# Fitting a nanobody to the surface of an elicitin

A protein surface that mixes greasy and polar groups sets a binder two tasks at once: it must cover the hydrocarbon while finding partners for any polar atoms it cuts off from water. The site on this elicitin from Peronospora posed that problem, with leucines, prolines and a tyrosine lying among serines, amides and an aspartate. The binder was a nanobody, whose framework supports three variable loops, CDR1, CDR2 and CDR3. All structures and binding outcomes here were computed predictions, with no measured affinities behind them.

Target sequence: MNTYFTFAVAALSIISSVYAEKTYNQMDCMPEETQKSYLLLSPMLSDVNLDTCSKKTNFNLMSSTSLPSEKKTKEMCAAKECVMLIDKIKALGPVDCKVLIPTSNLKVNILEMTSTFDSKCKTNDHFGVHAYEG

Starting nanobody: QVQLQESGGGLVQAGGSLRLSCAASGSTLSDSIMGWYRQAPGKQRELVAVILGGNTYYADSVKGRFTISRDNAKNTVYLQMDSLRPEDTAVYYCNAIVLRGPPRQYWGQGTQVTVSS

Predicted starting complex, target first:
Amino acid sequence: MNTYFTFAVAALSIISSVYAEKTYNQMDCMPEETQKSYLLLSPMLSDVNLDTCSKKTNFNLMSSTSLPSEKKTKEMCAAKECVMLIDKIKALGPVDCKVLIPTSNLKVNILEMTSTFDSKCKTNDHFGVHAYEG
Amino acid sequence: QVQLQESGGGLVQAGGSLRLSCAASGSTLSDSIMGWYRQAPGKQRELVAVILGGNTYYADSVKGRFTISRDNAKNTVYLQMDSLRPEDTAVYYCNAIVLRGPPRQYWGQGTQVTVSS
Repeated sequence: MNTYFTFAVAALSIISSVYAEKTYNQMDCMPEETQKSYLLLSPMLSDVNLDTCSKKTNFNLMSSTSLPSEKKTKEMCAAKECVMLIDKIKALGPVDCKVLIPTSNLKVNILEMTSTFDSKCKTNDHFGVHAYEG
Repeated sequence: QVQLQESGGGLVQAGGSLRLSCAASGSTLSDSIMGWYRQAPGKQRELVAVILGGNTYYADSVKGRFTISRDNAKNTVYLQMDSLRPEDTAVYYCNAIVLRGPPRQYWGQGTQVTVSS
């Protein structure tokens, strides 16, 4: 008296995930985009967080000649005034092109800088290789 | 073409005050980023102050002592300099970035400020 059960293998599901990274325009702003950028960002000139972030980290968009390094970015992540400043600039809706900052001659895509800031702050999260139970 | 004419420089004792003026001709400054820069002997030109609309920015070295302002009716920007120190001795330059149309930058010829101790 033997009873055997045969099991049918279920069809494989393919899980597709979209891993497309956001891309940012690396071309210089057109003149009207530059004009819009200067007018749109003008409230940041008098924001107290601009000074406080600069004093804590030595990075200041108005005077720095280069973008912050990865290490400097992490220091900015730890300074709440820098985080608040970045959030305000993001909320203004910067244009997607490289604008010349006239006080420092830095060319920077402000949308890229501010939009990628949060993810750069989170890259120090411990990435444990999860032993996922499947 | 925009021309910028600075005035108000001179010799002053430490602790004194000066008011610089920069009058523009050839365009209206109301749509412009206006600024003051300075260059001391042997140093690079540095930002002092900038104004756009009602928003202002100051270098740390002058914050609380200098005030940038503008009079759109006179097409003129000012730098009020109070509590002057010998370290403020420099040639002061007016700068305009005119935003009507393609942004264009203009410089004045500079005005000497000398602060004696």

Residues were numbered sequentially along each chain, without an antibody numbering scheme. Each variant was made from and compared with the baseline, the best design up to that point.

## CDR3 and CDR2 along the target's helices

The first variant combined Leu99→Glu and Pro102→Ala in CDR3. Leu99 had rested against target Tyr38 and Leu39, with a backbone hydrogen bond to target Gln35, while the binder's Pro102 had touched target Pro31. Predicted affinity decreased, and the starting design remained the baseline. The complex could not be modelled reliably. Placing a charge beside nonpolar groups may have been costly, but so may losing the proline's rigidity.

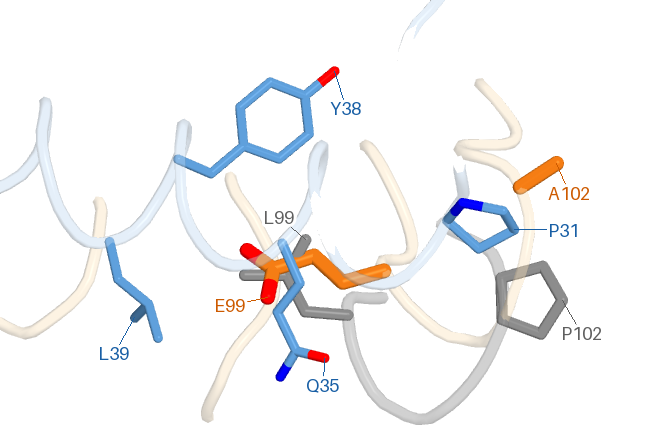
Leu99→Glu and Pro102→Ala, with old side chains in gray, new ones in orange, and target Pro31, Gln35, Tyr38 and Leu39 in blue. Here and below, any dashes link polar atoms that lie close in one sampled model; some don't hold up in repeat predictions, and the text doesn't count them.

Leu52→Val in CDR2 came with Pro103→Thr in CDR3. The leucine had contacted target Leu39 and Ser42, and the proline target Pro31 and Thr34. This variant ranked lower and was dropped. Its placement on the target was uncertain, though both replacements offered less hydrocarbon for packing, a plausible cause.

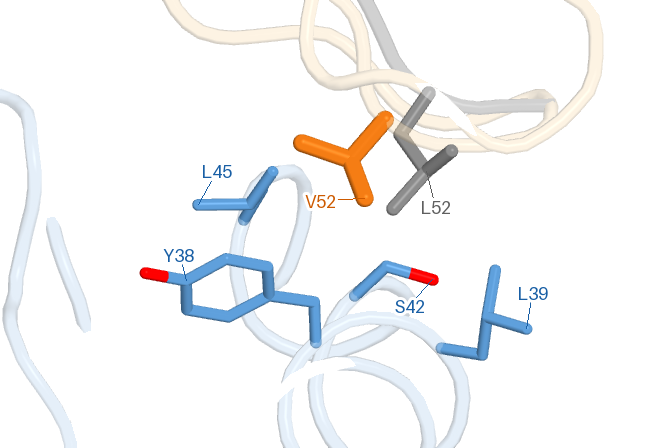
Leu52→Val beside target Tyr38, Leu39, Ser42 and Leu45.

Thr56→Val exchanged a hydroxyl for a methyl at a CDR2 residue that had shared a backbone-to-backbone hydrogen bond with target Ser46. Predicted affinity was essentially unchanged, and the baseline kept threonine. Val56 only grazed target Leu45 and Ser46, while framework Tyr37 gained a hydrogen bond to the backbone of target Pro102. The side chain at 56 probably mattered little, since the original contact had run through the main chain.

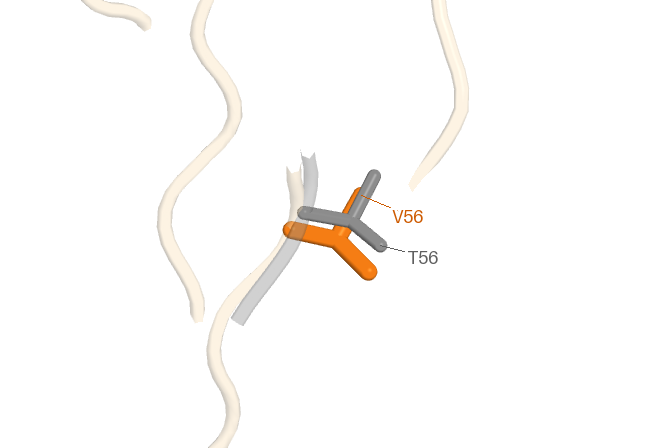
Thr56→Val, with no target residue near enough to be drawn.

Leu52→Tyr and Gly53→Asn enlarged two neighbors in CDR2. Leu52 had lain against target Leu39 and Ser42, whereas Gly53 had lacked a consistent partner. The pair was predicted to boost binding, and both entered the baseline. Tyr52 kept the leucine's contacts and also reached target Tyr38, while Asn53 touched target Leu39 and hydrogen-bonded to Ser42. Binder Asn55 gained a bond to that serine's backbone, and binder Leu99 traded packing against target Leu39 for Gln35. A broad ring beside a polar amide seemed to suit this mixed surface, although their contributions could not be separated.

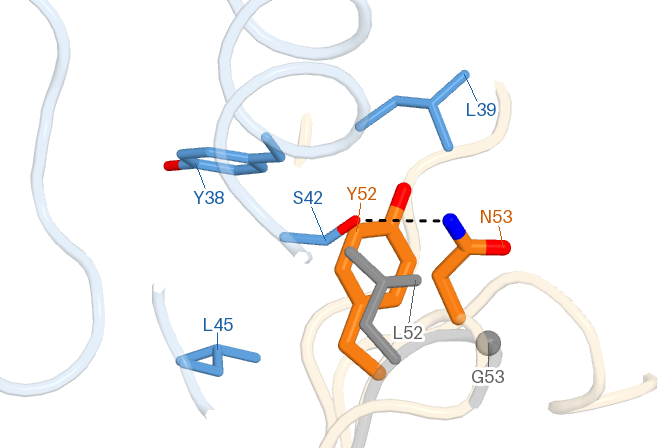
Leu52→Tyr and Gly53→Asn with target Tyr38, Leu39, Ser42 and Leu45.

## Packing across the three loops

Ile33→Phe in CDR1 was paired with Gly101→Thr in CDR3. Ile33 had leaned on target Tyr38, and Gly101 had just brushed target Pro31. Predicted affinity decreased sharply, so neither was kept. No dependable structure emerged. The phenyl ring may have crowded the space near target Tyr38, or threonine may have resisted a backbone shape that glycine allowed.

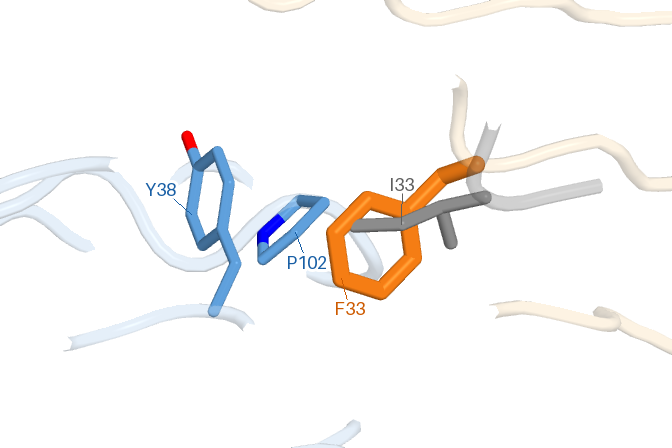
Ile33→Phe near target Tyr38 and Pro102.

Asn53→Pro and Tyr57→Ser both altered CDR2. Asn53 had engaged target Leu39 and Ser42, while Tyr57 had covered target Leu45, Leu50 and Met62 and hydrogen-bonded to Asn60. The variant ranked far lower and was discarded, with no trustworthy model of its contacts. Proline lacks asparagine's side-chain amide and constrains the backbone, and serine is too short to stand in for a tyrosine ring, so either could have been responsible.

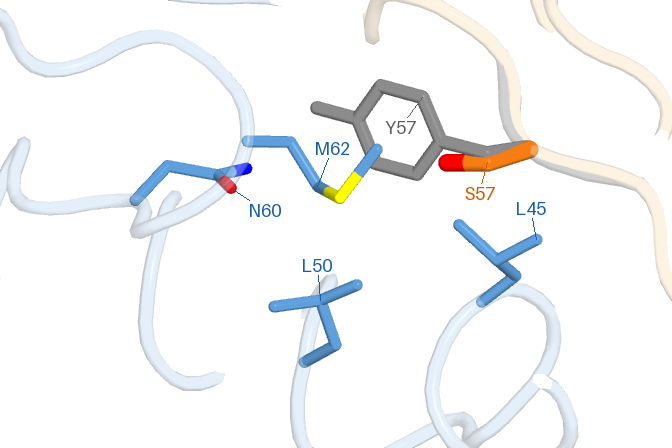
Tyr57→Ser, with the variant laid onto the earlier design's pose, among target Leu45, Leu50, Asn60 and Met62.

Next came Tyr58→Ser in CDR2 and Pro103→Ile in CDR3. Tyr58 had made no lasting contact with the elicitin, and Pro103 had sat against target Pro31 and Thr34. Predicted affinity increased, and both replacements were carried forward. Ser58 likewise found no regular partner, and Ile103 packed against target Thr34. Binder Asn55 lost its bond to the backbone of target Ser42, and the binder's Pro102 left target Pro31. These contacts did not explain the gain.

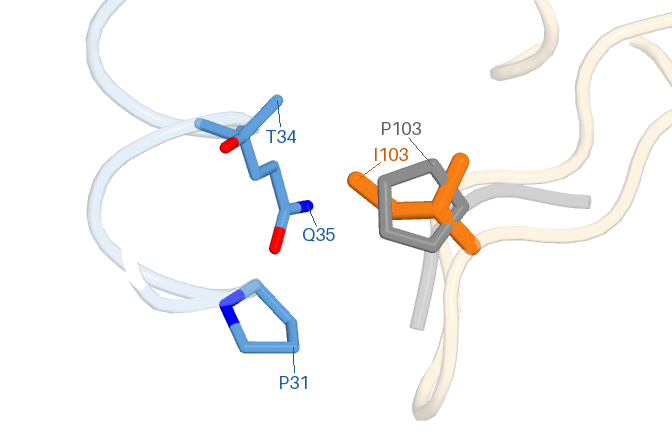
Pro103→Ile alongside target Pro31, Thr34 and Gln35.

## CDR1 and CDR2 around target Tyr38

Ile33→Met and Tyr52→Arg changed two residues that had both touched target Tyr38, with Tyr52 also covering target Leu39 and Ser42. Together they were predicted to diminish binding greatly, and the baseline stood. The bound arrangement was unclear. Two fairly rigid side chains had become flexible ones, one of them charged, which probably suited this largely nonpolar patch poorly.

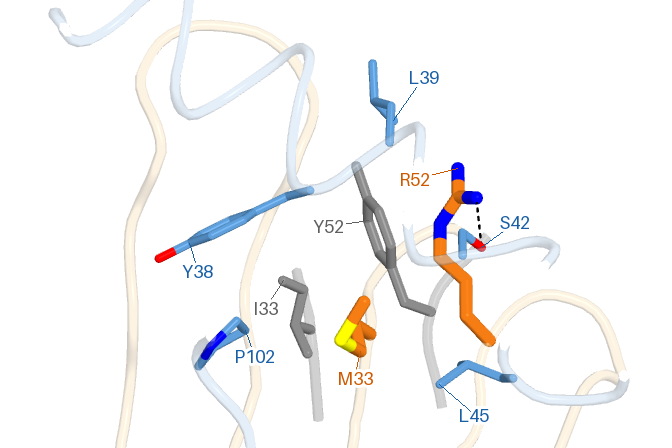
Tyr52→Arg and Ile33→Met with target Tyr38, Leu39, Ser42, Leu45 and Pro102.

The same two partners of target Tyr38 then underwent Ile33→Leu and Tyr52→Val. This combination ranked far below the baseline and was set aside. Leu33 made only glancing contact with target Pro102, Val52 retained only target Ser42, and binder Asn53 lost its hydrogen bond to that serine. Both new residues were hydrophobic, yet neither reached target Tyr38, which suggested that size and shape mattered as well.

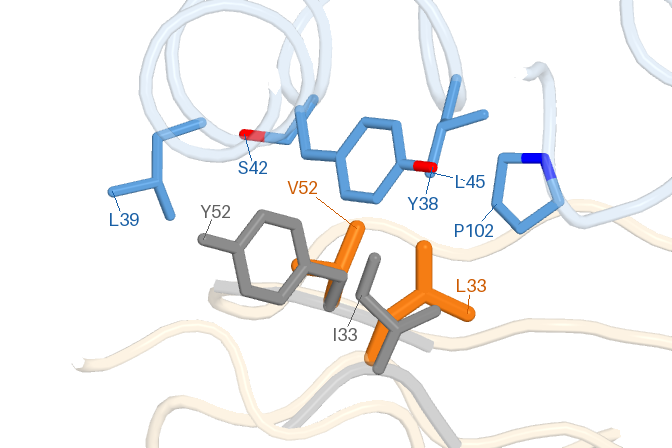
Tyr52→Val and Ile33→Leu near target Tyr38, Leu39, Ser42, Leu45 and Pro102.

Ile33→Leu was also made alone, moving the branch point of a side chain that had rested on target Tyr38. Predicted affinity decreased, though less steeply than with the pair, and isoleucine stayed. Leu33 again gave up that tyrosine and merely skimmed target Pro102. Isoleucine's branching next to the backbone apparently placed its carbons where its isomer could not. Comparing the two variants also implied that Tyr52→Val had carried a cost of its own.

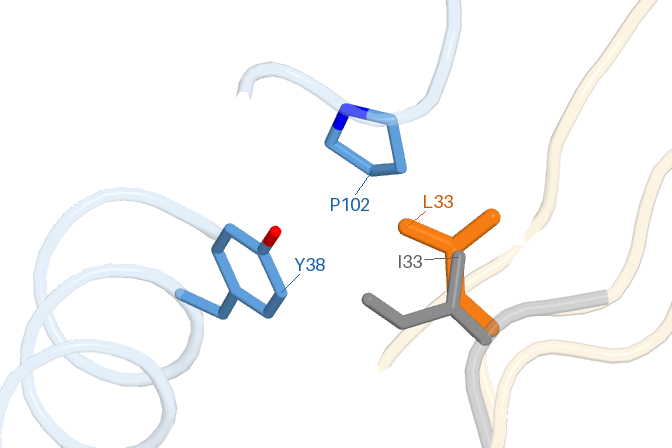
Ile33→Leu with target Tyr38 and Pro102.

## CDR2 and the neighboring target loops

Tyr57→Arg replaced the ring that had lain across target Leu45, Leu50 and Met62 and bonded through its hydroxyl to Asn60. The replacement was predicted to diminish binding and was not adopted. Arg57 still touched both leucines, hydrogen-bonded to the backbone of target Leu45 and formed a salt bridge with target Asp51, but the Met62 and Asn60 contacts were gone. Charged groups must shed water to pair, and a long side chain must give up motion, so the new bonds may not have repaid the loss of the ring.

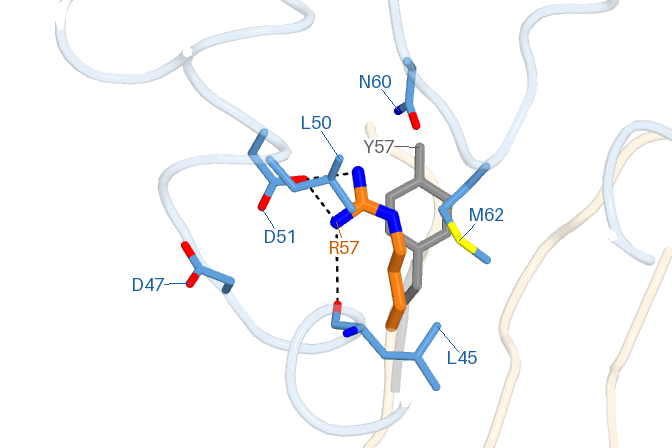
Tyr57→Arg among target Leu45, Asp47, Leu50, Asp51, Asn60 and Met62.

Tyr52→Ser was combined with Ile97→Val in CDR3. The tyrosine had spanned target Tyr38, Leu39 and Ser42, and Ile97 had met target Pro102. A large decrease in predicted affinity left the baseline in place. Val97 preserved its contact, but Ser52 scarcely reached target Ser42 and Leu45, and binder Asn53 came away from target Leu39. Position 52 was thus the likelier cause, although it was not isolated.

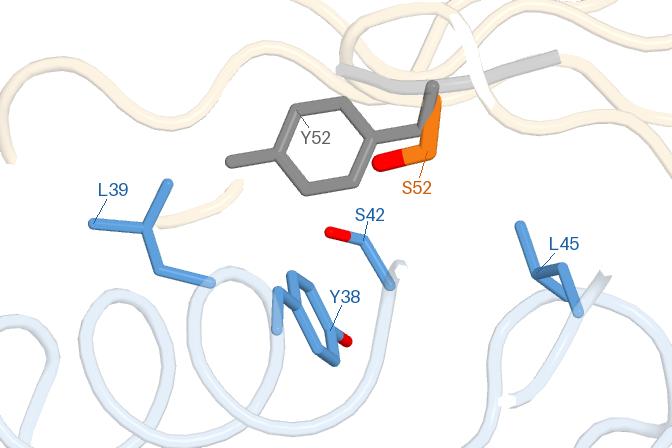
Tyr52→Ser beside target Tyr38, Leu39, Ser42 and Leu45.

Val50→Gly and Tyr52→Val shortened two CDR2 residues. Val50 had touched Thr103 in a target loop, while Tyr52 had faced target Tyr38, Leu39 and Ser42. The variant ranked much lower and was not retained. It could not be placed on the target with confidence, but removing bulk at both positions plausibly left gaps in the interface.

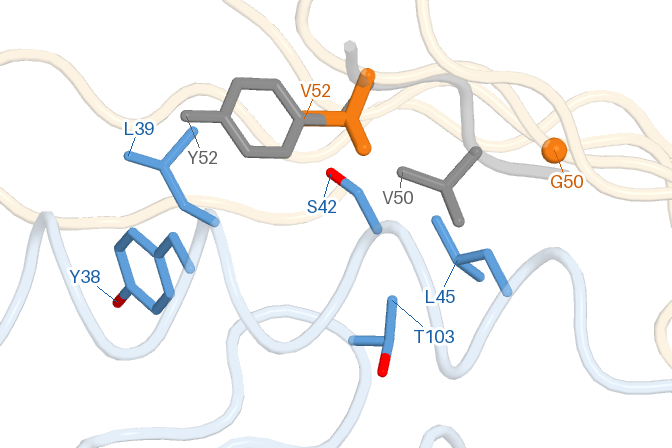
Tyr52→Val and Val50→Gly with target Tyr38, Leu39, Ser42, Leu45 and Thr103.

Another variant joined Tyr52→Val to Asn55→Val. Near the tyrosine's patch, Asn55 had packed against target Ser42 and Leu45 and hydrogen-bonded to Ser46. Binding was predicted to diminish markedly, so the baseline held. The modelling gave no reliable contacts. Valine's side chain cannot form hydrogen bonds, which may have compounded the loss of the aromatic ring.

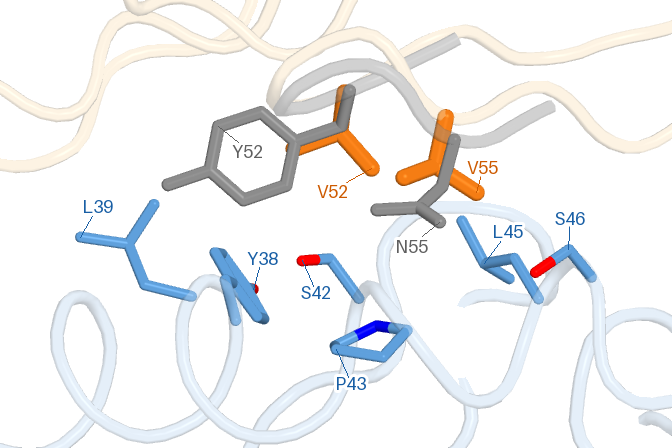
Asn55→Val and Tyr52→Val along target Tyr38, Leu39, Ser42, Pro43, Leu45 and Ser46.

## CDR3 near target Gln35 and Tyr38

Arg104→Pro changed a CDR3 residue that had no persistent contact with the target. Predicted affinity increased greatly, and this variant became the baseline. Pro104 made no stable contact either, but its neighbor Ile103 gained packing against target Gln35. That addition seemed modest for so large an effect. Because proline restricts backbone rotation, it may have held the loop in a shape suited to binding, although removing the positive charge could also have helped.

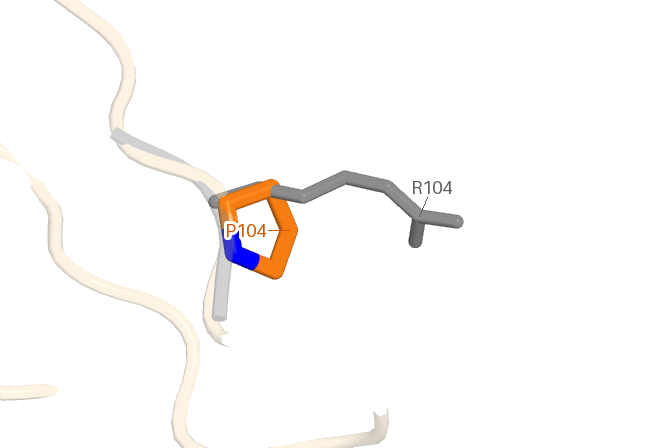
Arg104→Pro, with no target residue close enough to appear.

On this baseline, Tyr52→Val was paired with Arg100→Gln. Tyr52 had still covered target Tyr38, Leu39 and Ser42, and Arg100 in CDR3 had lightly touched target Gln35. The variant ranked far lower and was dropped. Val52 contacted only target Ser42, and Gln100 had no consistent partner. Hydrogen bonds from binder Asn53 to target Ser42 and from the backbone of binder Gly101 to target Gln35 disappeared, although binder Leu99 regained its backbone bond to Gln35 and its contact with target Leu39. The pattern again pointed toward the missing ring, without excluding a role for Arg100.

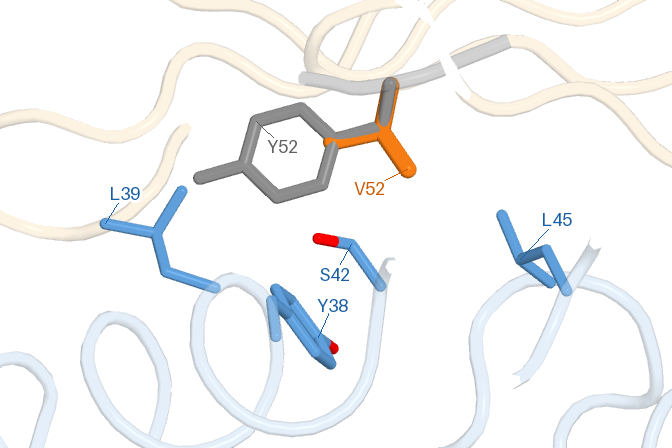
Tyr52→Val next to target Tyr38, Leu39, Ser42 and Leu45.

Ile33→Arg and Leu99→Ile altered the CDR1 and CDR3 residues that had pressed against target Tyr38. Predicted affinity decreased steeply, and neither replacement was kept. The nanobody was modelled in a different position, with Arg33 touching target Leu92 and hydrogen-bonding to its backbone, and Ile99 lying against target Gly93 and Val95. The move suggested that the original site accommodated this pair poorly, perhaps because of arginine's length and charge.

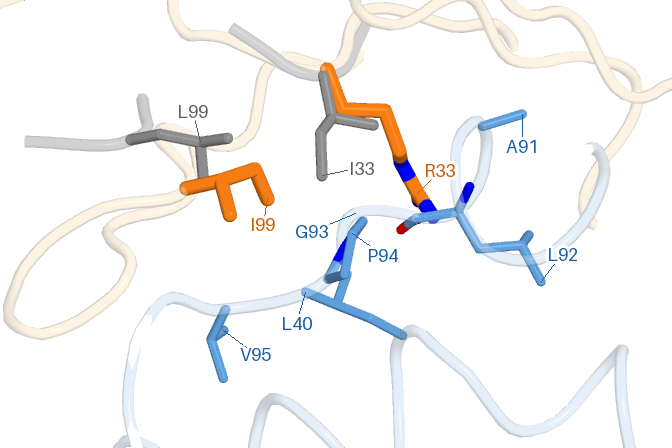
Ile33→Arg and Leu99→Ile, with the old binder laid onto the new pose, near target Leu40, Ala91, Leu92, Gly93, Pro94 and Val95.

## The whole interface

The best design overall was the baseline established by Arg104→Pro, which also carried Leu52→Tyr, Gly53→Asn, Tyr58→Ser and Pro103→Ile. It ranked far higher than the starting nanobody, and its interface was predicted with confidence.

Final nanobody: QVQLQESGGGLVQAGGSLRLSCAASGSTLSDSIMGWYRQAPGKQRELVAVIYNGNTYSADSVKGRFTISRDNAKNTVYLQMDSLRPEDTAVYYCNAIVLRGPIPQYWGQGTQVTVSS

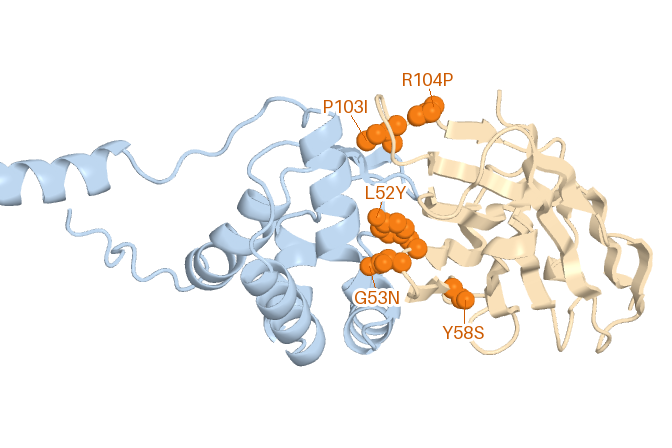
The final complex, with the target in pale blue, the binder in pale orange and the side chains that differ from the start as orange spheres.

The predictions favored a closely fitted cluster around target Tyr38, formed by isoleucine at binder position 33, tyrosine at 52 and leucine at 99. They also favored tyrosine over arginine at 57, where the ring covered target Leu45, Leu50 and Met62. Between these patches, the small amides of binder Asn53 and Asn55 supplied hydrogen bonds to target Ser42 and Ser46. In CDR3, proline was strongly preferred to arginine at 104, next to Ile103, which lay against target Pro31, Thr34 and Gln35.

Other modelled contacts were never tested separately. Binder Tyr37, Leu47, Val50 and Ile97 met the target loop at Pro102 and Thr103, the backbone of binder Gly101 bonded to target Gln35, and framework Lys63 paired with target Asp51.

The predictions argued against reshaping binder Ile33, even to leucine, and against trading the ring at 57 for a salt bridge. On the less direct evidence of paired replacements, they also disfavored small side chains at 52 and charges at 33, 52 or 99, where well-fitted nonpolar and aromatic groups fared best.